Student: The target is the co-chaperone DjlA N-terminal domain-containing protein from Aeromonadales: MIKRLKQWLSGPKHEPPLPMQEEVAVAALLSEVMLADGVASNRERQQLESLLARLFGQTSAEVHDWLEQGRARQEEAVSLFEFTTHLKALPVPQREAILLALWQMALADGELDPQEEAIVRQVADLLYIPHSRYIRLKHQAEKPSGG

The starting nanobody, numbered sequentially along its chain, is: QVQLQESGGGLVQPGSSLRLSCAASGFDFDYYNSHWVRQAPGKGPEWVSIITVILDGKNYATSVKGRFSISRDNPSKTLYLQMNSLRPEDSAVYYCARTAPDAISPDILLYEFDYRGQGTQVTVSS

Backbone model:
Amino acid sequence: MIKRLKQWLSGPKHEPPLPMQEEVAVAALLSEVMLADGVASNRERQQLESLLARLFGQTSAEVHDWLEQGRARQEEAVSLFEFTTHLKALPVPQREAILLALWQMALADGELDPQEEAIVRQVADLLYIPHSRYIRLKHQAEKPSGG
Amino acid sequence: QVQLQESGGGLVQPGSSLRLSCAASGFDFDYYNSHWVRQAPGKGPEWVSIITVILDGKNYATSVKGRFSISRDNPSKTLYLQMNSLRPEDSAVYYCARTAPDAISPDILLYEFDYRGQGTQVTVSS
């Protein structure tokens, strides 16, 4: 029998998955769509902050903190799964609102970049959003209300 | 039919609290952003607060920050506004309203309102 008394060994413990605020995970996903083809300029980051302030109903300062944390986690991540795993247990309306926000980000300038679309599709799959809802949410993001 | 019905207003003294309710029916309540808007006599409408579909994000007009708290209960399709430390300046008819969860600035709320109810009167007077 192998002796397991090395509990006093002061080496690093197995770390649990780092907790992540759901807001930070959402900010990271939105950042992925915005940055799908490269590093953002300061102007693009300011535009992202303004858009997220509108999406979350928050001040630019609160959104800035979430974006900074989300970007730090994004730089260390190996896949979108690390963000969506924090969000997949949310109620259906919230998961769909996240996907709608991703579509709105991808369509903000009126043209859909294939890299951005690919990210939105991957998130929909990871959040278990059915294809019919994925398409309906795209159409909703393409059609702002009246005049 | 989309319906929003406000209640809970009344005549109160300065410093008092009230809780307003808005009962929603006829639509998927938890798929929409919800707002409180108020209108004092002789004034235009003033946006008061929002609660968003995305993670229940909450924001308030500067005139009410720290005194008012928005919340909702999605199973009962009810929106709430807890109003504390009421002032005479808070006297108004209070309305709830909805908007789609579009990425549109909160500053353009008037363009985004689909529907509002009849309102509930709040009067803060000595």
């Amino acid at each position: 029998m192998i002796k397991r008394l090395k509990q006093w060994l002061s080496g690093p413990k197995h770390e649990p998955p780092l907790p992540m605020q759901e807001e930070v995970a959402v900010a990271a996903l939105l950042s992925e769509v915005m940055l799908a083809d490269g590093v953002a300029s300061n102007r693009e980051r300011q535009q992202l902050e303004s858009l997220l302030a509108r999406l979350f109903g928050q001040t630019s300062a609160e959104v800035h903190d979430w974006l900074e944390q989300g970007r730090a986690r994004q730089e260390e991540a190996v896949s979108l799964f690390e963000f969506t795993t924090h969000l997949k247990a949310l109620p259906v309306p919230q998961r769909e609102a996240i996907l709608l926000a991703l579509w709105q980000m991808a369509l903000a300038d009126g043209e859909l970049d294939p890299q951005e679309e690919a990210i939105v599709r991957q998130v929909a799959d990871l959040l278990y959003i059915p294809h019919s809802r994925y398409i309906r949410l795209k159409h909703q993001a393409e059609k702002p209300s009246g005049g | 039919q989309v319906q929003l019905q406000e209640s809970g207003g009344g005549l109160v003294q300065p410093g008092s609290s009230l809780r307003l309710s808005c009962a929603a029916s006829g639509f998927d309540f938890d798929y929409y952003n919800s707002h409180w808007v108020r209108q004092a006599p002789g004034k235009g409408p003033e946006w008061v607060s929002i609660i968003t579909v995305i993670l229940d994000g909450k924001n308030y007009a500067t005139s009410v920050k720290g005194r008012f708290s928005i919340s909702r209960d999605n199973p009962s399709k009810t929106l709430y506004l807890q109003m504390n430390s009421l002032r005479p300046e808070d006297s108004a008819v209070y309305y709830c309203a909805r908007t789609a969860p579009d990425a549109i600035s909160p500053d353009i709320l008037l363009y985004e309102f689909d529907y509002r109810g009849q309102g509930t009167q709040v009067t803060v007077s000595s």

Structures and binding effects alike are computed here, not measured.

Does Gly57Val in the binder impair binding?

Tutor: Yes, predicted binding is severely impaired. Binder Gly57, in CDR2, only grazes target Phe56 and Gln58, and with valine no reliable complex emerges. The loop may not accommodate branching so close to the backbone.

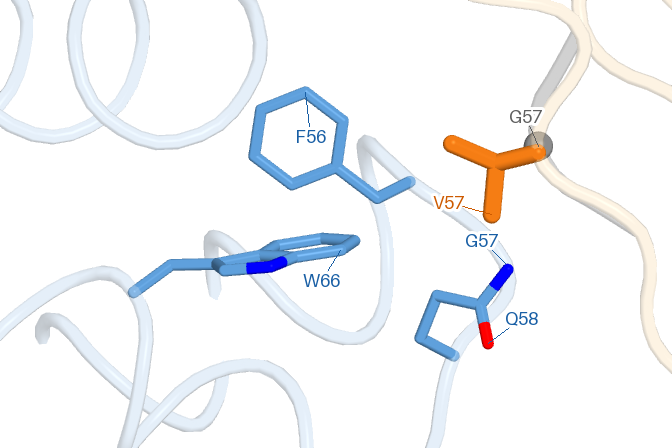
Gly57Val overlaid on the earlier pose, with the old residue gray, the new orange, and target residues including Phe56 and Gln58 blue. The close-ups each come from a single predicted structure, whose polar contacts are dashed; the text counts only contacts that most of the models share.

Student: If the binder carried Asp30Phe, would binding get stronger?

Tutor: No, it is predicted to weaken greatly. Asp30 in CDR1 rests against target Pro93, while the phenylalanine candidate has no convincing placement. Perhaps the ring is too bulky there.

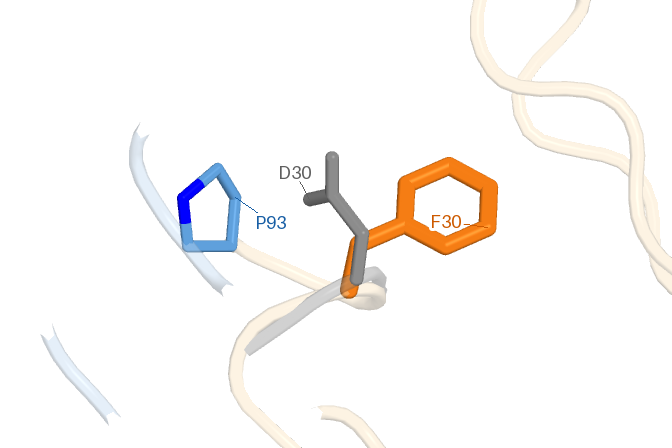
Asp30Phe beside target Pro93.

Student: Tighter or looser after binder Leu55Gly?

Tutor: Much looser, by prediction. This CDR2 leucine lies against target Glu22, Glu23 and Leu90. Glycine removes the side chain, and the lost packing probably explains why the docking becomes uncertain.

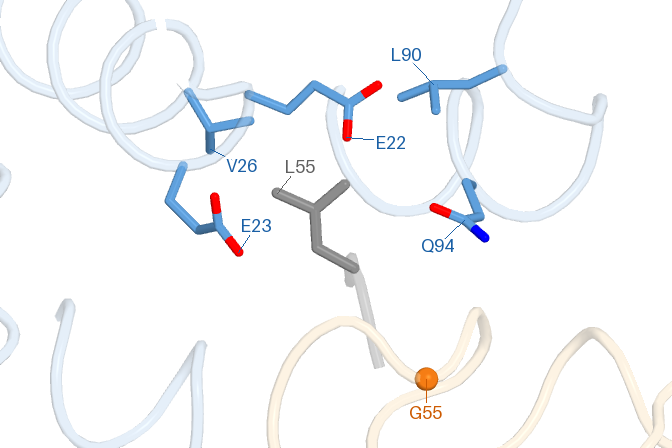
Leu55Gly overlaid on the earlier pose near target Glu22, Glu23 and Leu90.

Student: Would Ile54Leu disrupt binding?

Tutor: No, it enhances predicted binding, and this candidate becomes the incumbent. Ile54 in CDR2 contacts target Phe56 and Ala97. Leucine keeps Phe56 and trades Ala97 for target Leu55, Gln94 and Ile98. Moving the branch farther from the backbone seems to suit this largely hydrophobic patch.

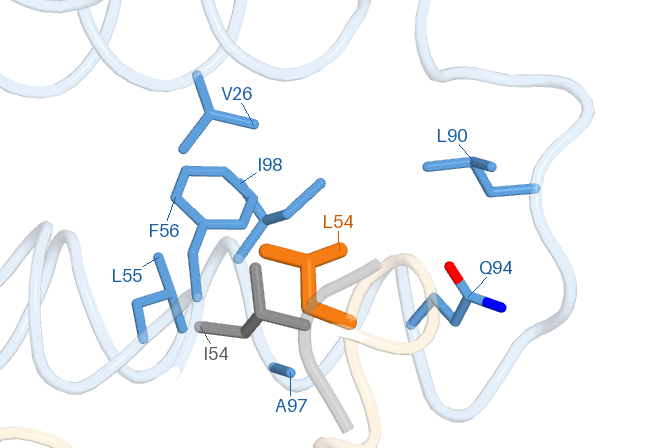
Ile54Leu among target Leu55, Phe56, Gln94, Ala97 and Ile98.

Student: Relative to the incumbent, would binder Leu55Ala be expected to raise or lower binding?

Tutor: Lower it, most likely by a lot. The leucine now contacts target Glu22, Glu23, Phe56 and Leu90, and its backbone hydrogen-bonds to target Gln94. Alanine could in principle keep that bond, yet gives no dependable complex, suggesting that the side chain matters.

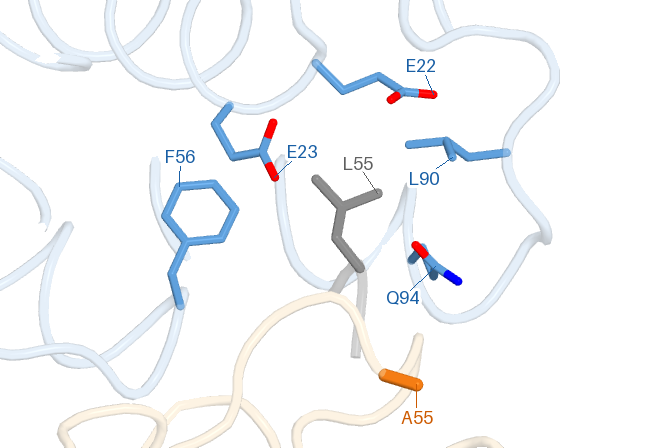
Leu55Ala overlaid on the earlier pose near target Glu22, Phe56 and Leu90.

Student: Do Leu54Arg and Glu112Asp together give better affinity than the incumbent has?

Tutor: No, far poorer predicted affinity, with no clear binding mode. Leu54 sits against target Leu55, Phe56, Gln94 and Ile98, whereas Glu112 in CDR3 merely brushes target Gly147. A charge in the hydrophobic patch is the likelier problem, but neither substitution is tested alone.

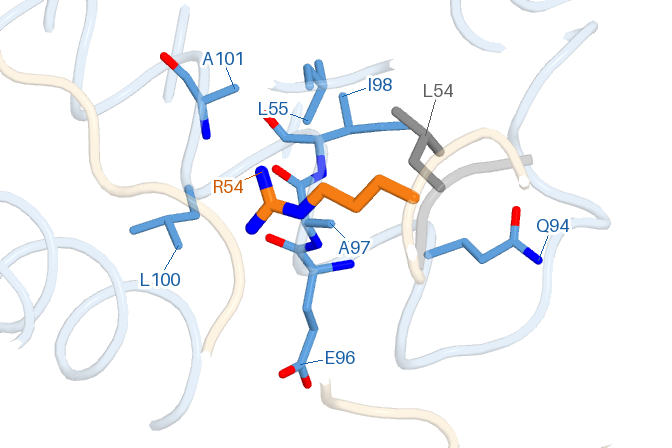
Leu54Arg overlaid on the earlier pose near target Leu55, Gln94 and Ile98.

Student: Does Val53Thr impair binding?

Tutor: Yes, modelled binding suffers badly. Val53 in CDR2 presses against target Pro93 and Gln94; with threonine, the placement is unreliable. The shapes are similar, but a hydroxyl replaces a methyl and may be costly to bury.

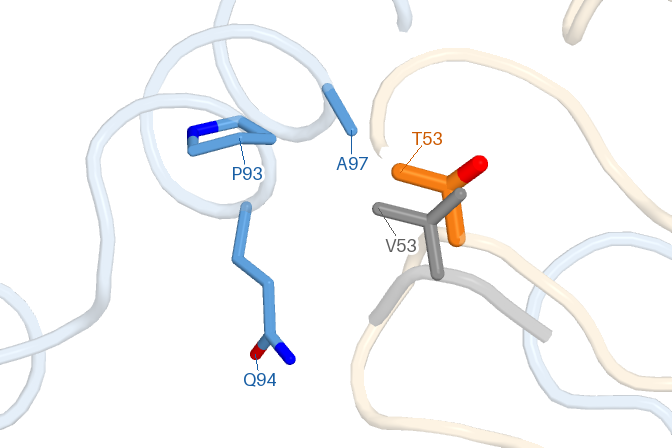
Val53Thr beside target Pro93, Gln94 and Ala97.

Student: If the binder carried Leu55Asn, would binding get stronger?

Tutor: No, it is expected to weaken sharply. Leucine's contacts with target Glu22, Glu23, Phe56 and Leu90 give way to an uncertain complex. Asparagine is roughly as large but polar, so size alone seems insufficient.

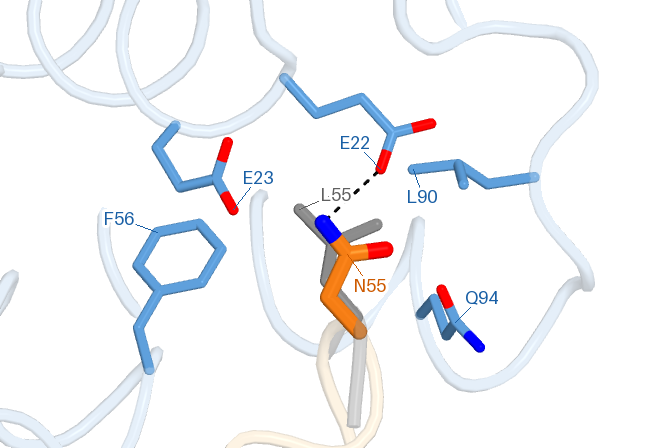
Leu55Asn near target Glu22, Glu23, Phe56 and Leu90.

Student: Tighter or looser after Tyr31Arg?

Tutor: Neither, really, in the prediction, so the incumbent keeps Tyr31. Both residues contact target Pro93 from CDR1. Arginine adds a salt bridge to target Glu96 but also approaches the positive target Arg133, and the attraction and repulsion may cancel.

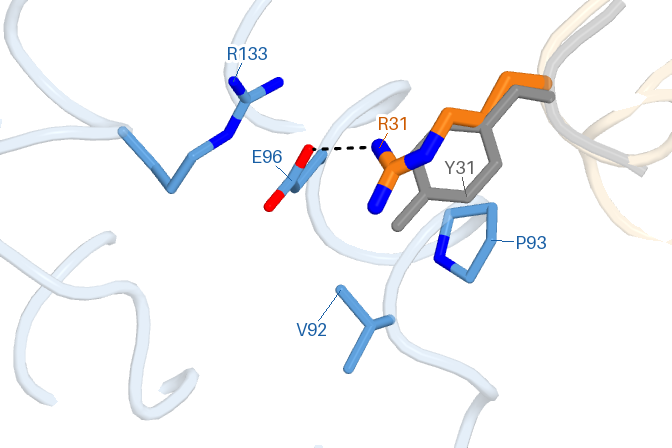
Tyr31Arg with target Pro93, Glu96 and Arg133.

Student: Would Lys58Trp with Asn59Tyr disrupt binding?

Tutor: Yes, predicted binding is heavily disrupted. In CDR2, the Lys58 backbone hydrogen-bonds to target Gln58, while Asn59 touches target Gly57 and bonds to its backbone. With both aromatics, no credible arrangement appears. Crowding or loss of the asparagine's bond could be responsible, though their shares are unknown.

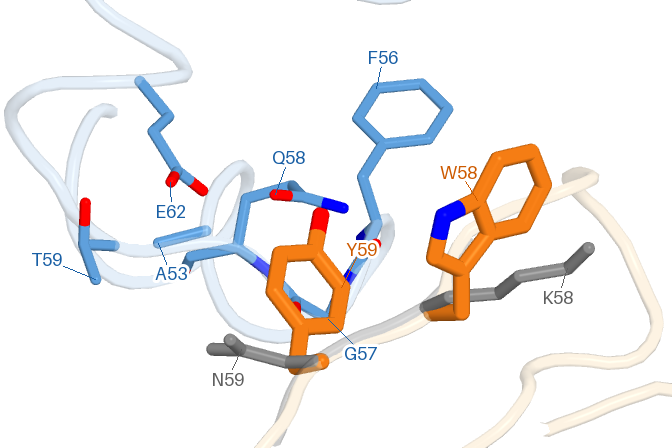
Lys58Trp and Asn59Tyr overlaid on the earlier pose near target Gly57 and Gln58.

Student: Relative to the incumbent, would binder Gly57Met with Asp102Asn be expected to raise or lower binding?

Tutor: Raise it, most likely, and both carry forward. Where glycine only skims target Phe56, Met57 nestles against Phe56 and Trp66. Unbranched, flexible methionine may fit where valine does not. In CDR3, Asp102 hydrogen-bonds to target Gln104; Asn102 bonds to it through its own backbone, contacts target Leu100 and Gln140, and bonds to Gln140's side chain and backbone. Its amide can donate hydrogen bonds, unlike a carboxylate. Binder Asn59 also gains contact with target Gln58. Neither substitution can be credited alone.

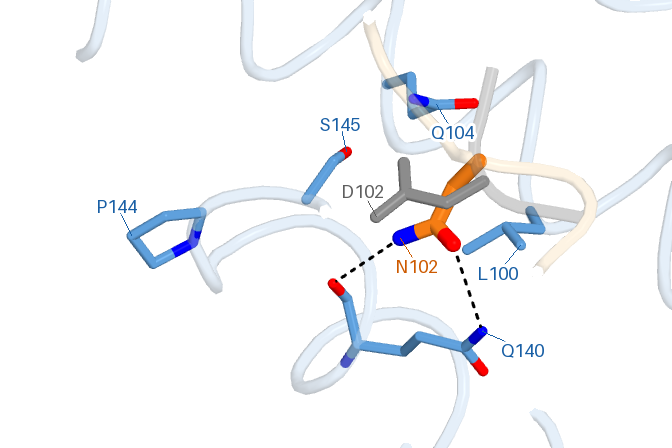
Asp102Asn with target Leu100, Gln104 and Gln140.

Student: Does binder Leu55Asn give better affinity in this new incumbent?

Tutor: No, computed affinity is again far poorer. Leucine contacts target Glu22, Glu23 and Leu90 and keeps its backbone bond to Gln94, while asparagine leaves the docking unresolved. The gains elsewhere apparently cannot compensate.

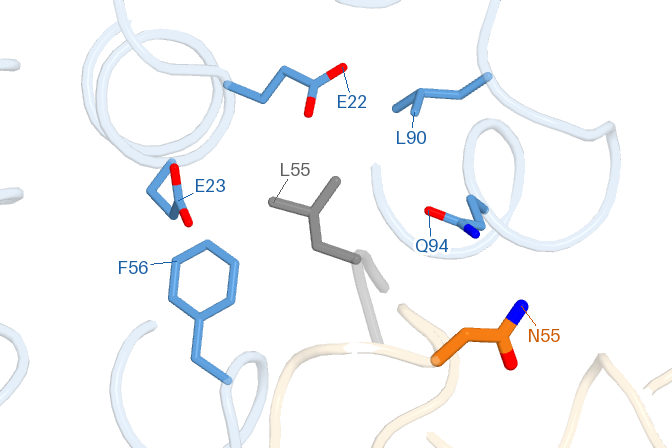
Leu55Asn overlaid on the earlier pose near target Glu22, Leu90 and Gln94.

Student: Does Thr99Met impair binding?

Tutor: No, it improves predicted binding and joins the incumbent. Thr99 in CDR3 has no consistent target contact, but the longer methionine reaches target Arg54. Binder Asn33 gains a hydrogen bond to that arginine's backbone, the backbone of binder Pro101 also bonds to Arg54, and binder Thr52 meets target Leu55. In exchange, binder Asp30, Leu55 and Lys58 lose their respective links to target Pro93, Leu90 and Gln58. The interface appears to resettle around Arg54.

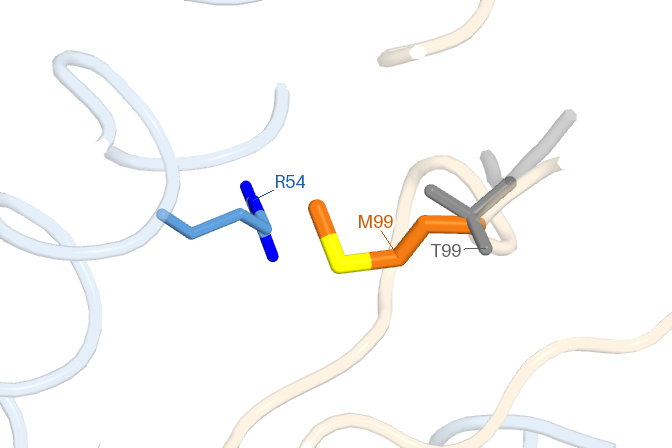
Thr99Met beside target Arg54.

Student: If the binder carried Val53Asn and Ser105Leu, would binding get stronger?

Tutor: No, the prediction is much weaker binding. Ser105 in CDR3 hardly reaches target Ser50, whereas leucine contacts target Arg54. Asn53 makes a backbone hydrogen bond to target Gln94 but lacks valine's packing against Pro93 and Gln94. Binder Pro101 also loses its bond to Arg54, and binder Ile104 its contact with target Leu51. Polarity at 53 is suspect, given Val53Thr, but Leu105 may also unsettle CDR3.

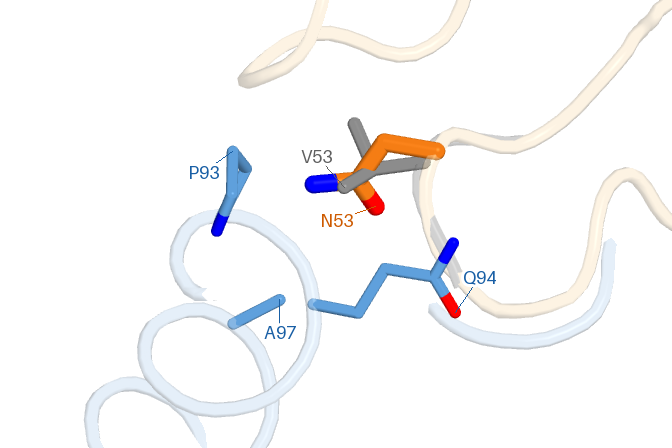
Val53Asn beside target Pro93, Gln94 and Ala97.

Student: Tighter or looser after binder Leu55Ile?

Tutor: Far looser, as modelled. Leucine here contacts target Glu22 and retains its backbone bond to Gln94; isoleucine yields no trustworthy complex. Both are hydrophobic and equal in size, so the position of the branch probably matters.

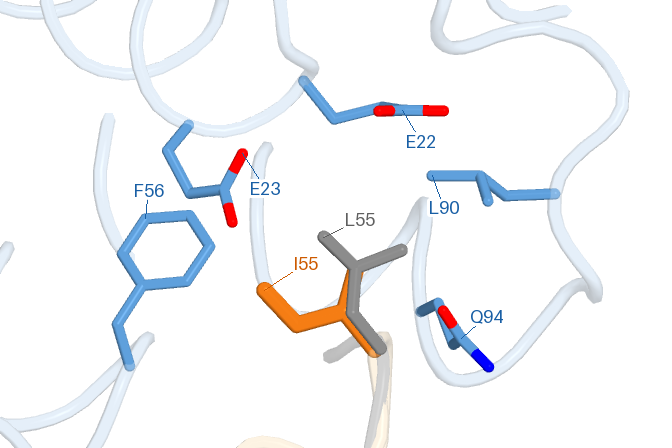
Leu55Ile overlaid on the earlier pose near target Glu22 and Gln94.

Student: Would Asn102Phe disrupt binding?

Tutor: Yes, predicted binding falls, though less steeply. Asn102 now hydrogen-bonds through its backbone to target Arg54 and Gln104, and through its side chain to the backbones of target Gln140 and Pro144. Phenylalanine keeps only the Gln104 bond and leans on target Arg54, Leu55, Ala97 and Leu100. Binder Asp30, Leu54 and Leu55 gain contacts, but binder Asn33 and Thr52 lose theirs with target Arg54 and Leu55. The added packing seemingly fails to repay the lost hydrogen bonds.

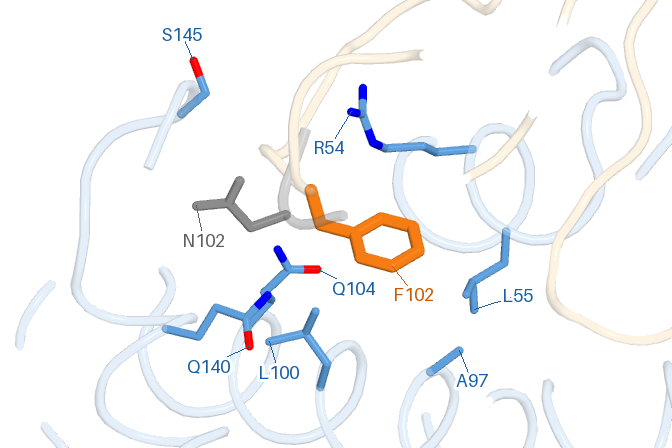
Asn102Phe among target Arg54, Leu100, Gln104 and Gln140.

Student: Relative to the incumbent, would binder Tyr31His with Leu55Asp be expected to raise or lower binding?

Tutor: Lower it greatly, most likely. Tyr31 contacts target Pro93 and Leu55 contacts target Glu22, but this candidate has no well-defined placement. Aspartate could be repelled by target Glu22 and Glu23, on top of losing leucine's shape, although histidine's part cannot be separated.

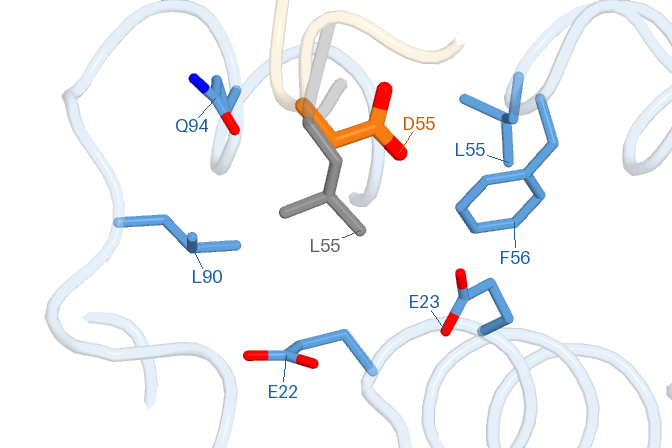
Leu55Asp overlaid on the earlier pose near target Glu22 and Glu23.

Student: Which design ranks highest overall?

Tutor: The one carrying Ile54Leu, Gly57Met, Thr99Met and Asp102Asn. Its predicted binding is far better than the start's, and its interface is modelled with confidence.

Its sequence is: QVQLQESGGGLVQPGSSLRLSCAASGFDFDYYNSHWVRQAPGKGPEWVSIITVLLDMKNYATSVKGRFSISRDNPSKTLYLQMNSLRPEDSAVYYCARMAPNAISPDILLYEFDYRGQGTQVTVSS

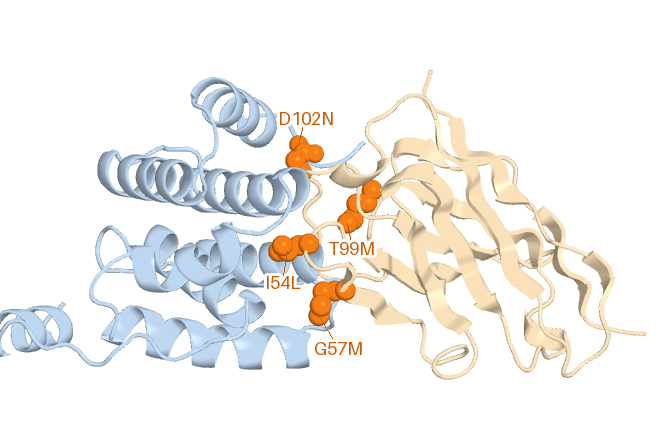
The whole final complex, with the target pale blue, the binder pale orange, and side chains differing from the start as orange spheres.

Student: What does this target want from a binder?

Tutor: The predictions favor a precisely shaped, hydrophobic CDR2: Val53 against target Pro93 and Gln94, Leu54 in the patch around target Phe56 and Ile98, and leucine at binder position 55, beside target Glu22. They also favor Met99 against target Arg54. Met57, reaching target Phe56 and Trp66, and Asn102, bonding to the target backbone at Gln140 and Pro144, are favored as a pair. Binder position 31 accepts tyrosine or arginine.

They argue against smaller, polar or differently branched residues at binder position 55, polarity at 53, valine at 57, and phenylalanine at 30 or 102. Arginine at 54 and aromatics at 58 and 59 also look unfavorable, though that evidence comes only from paired substitutions.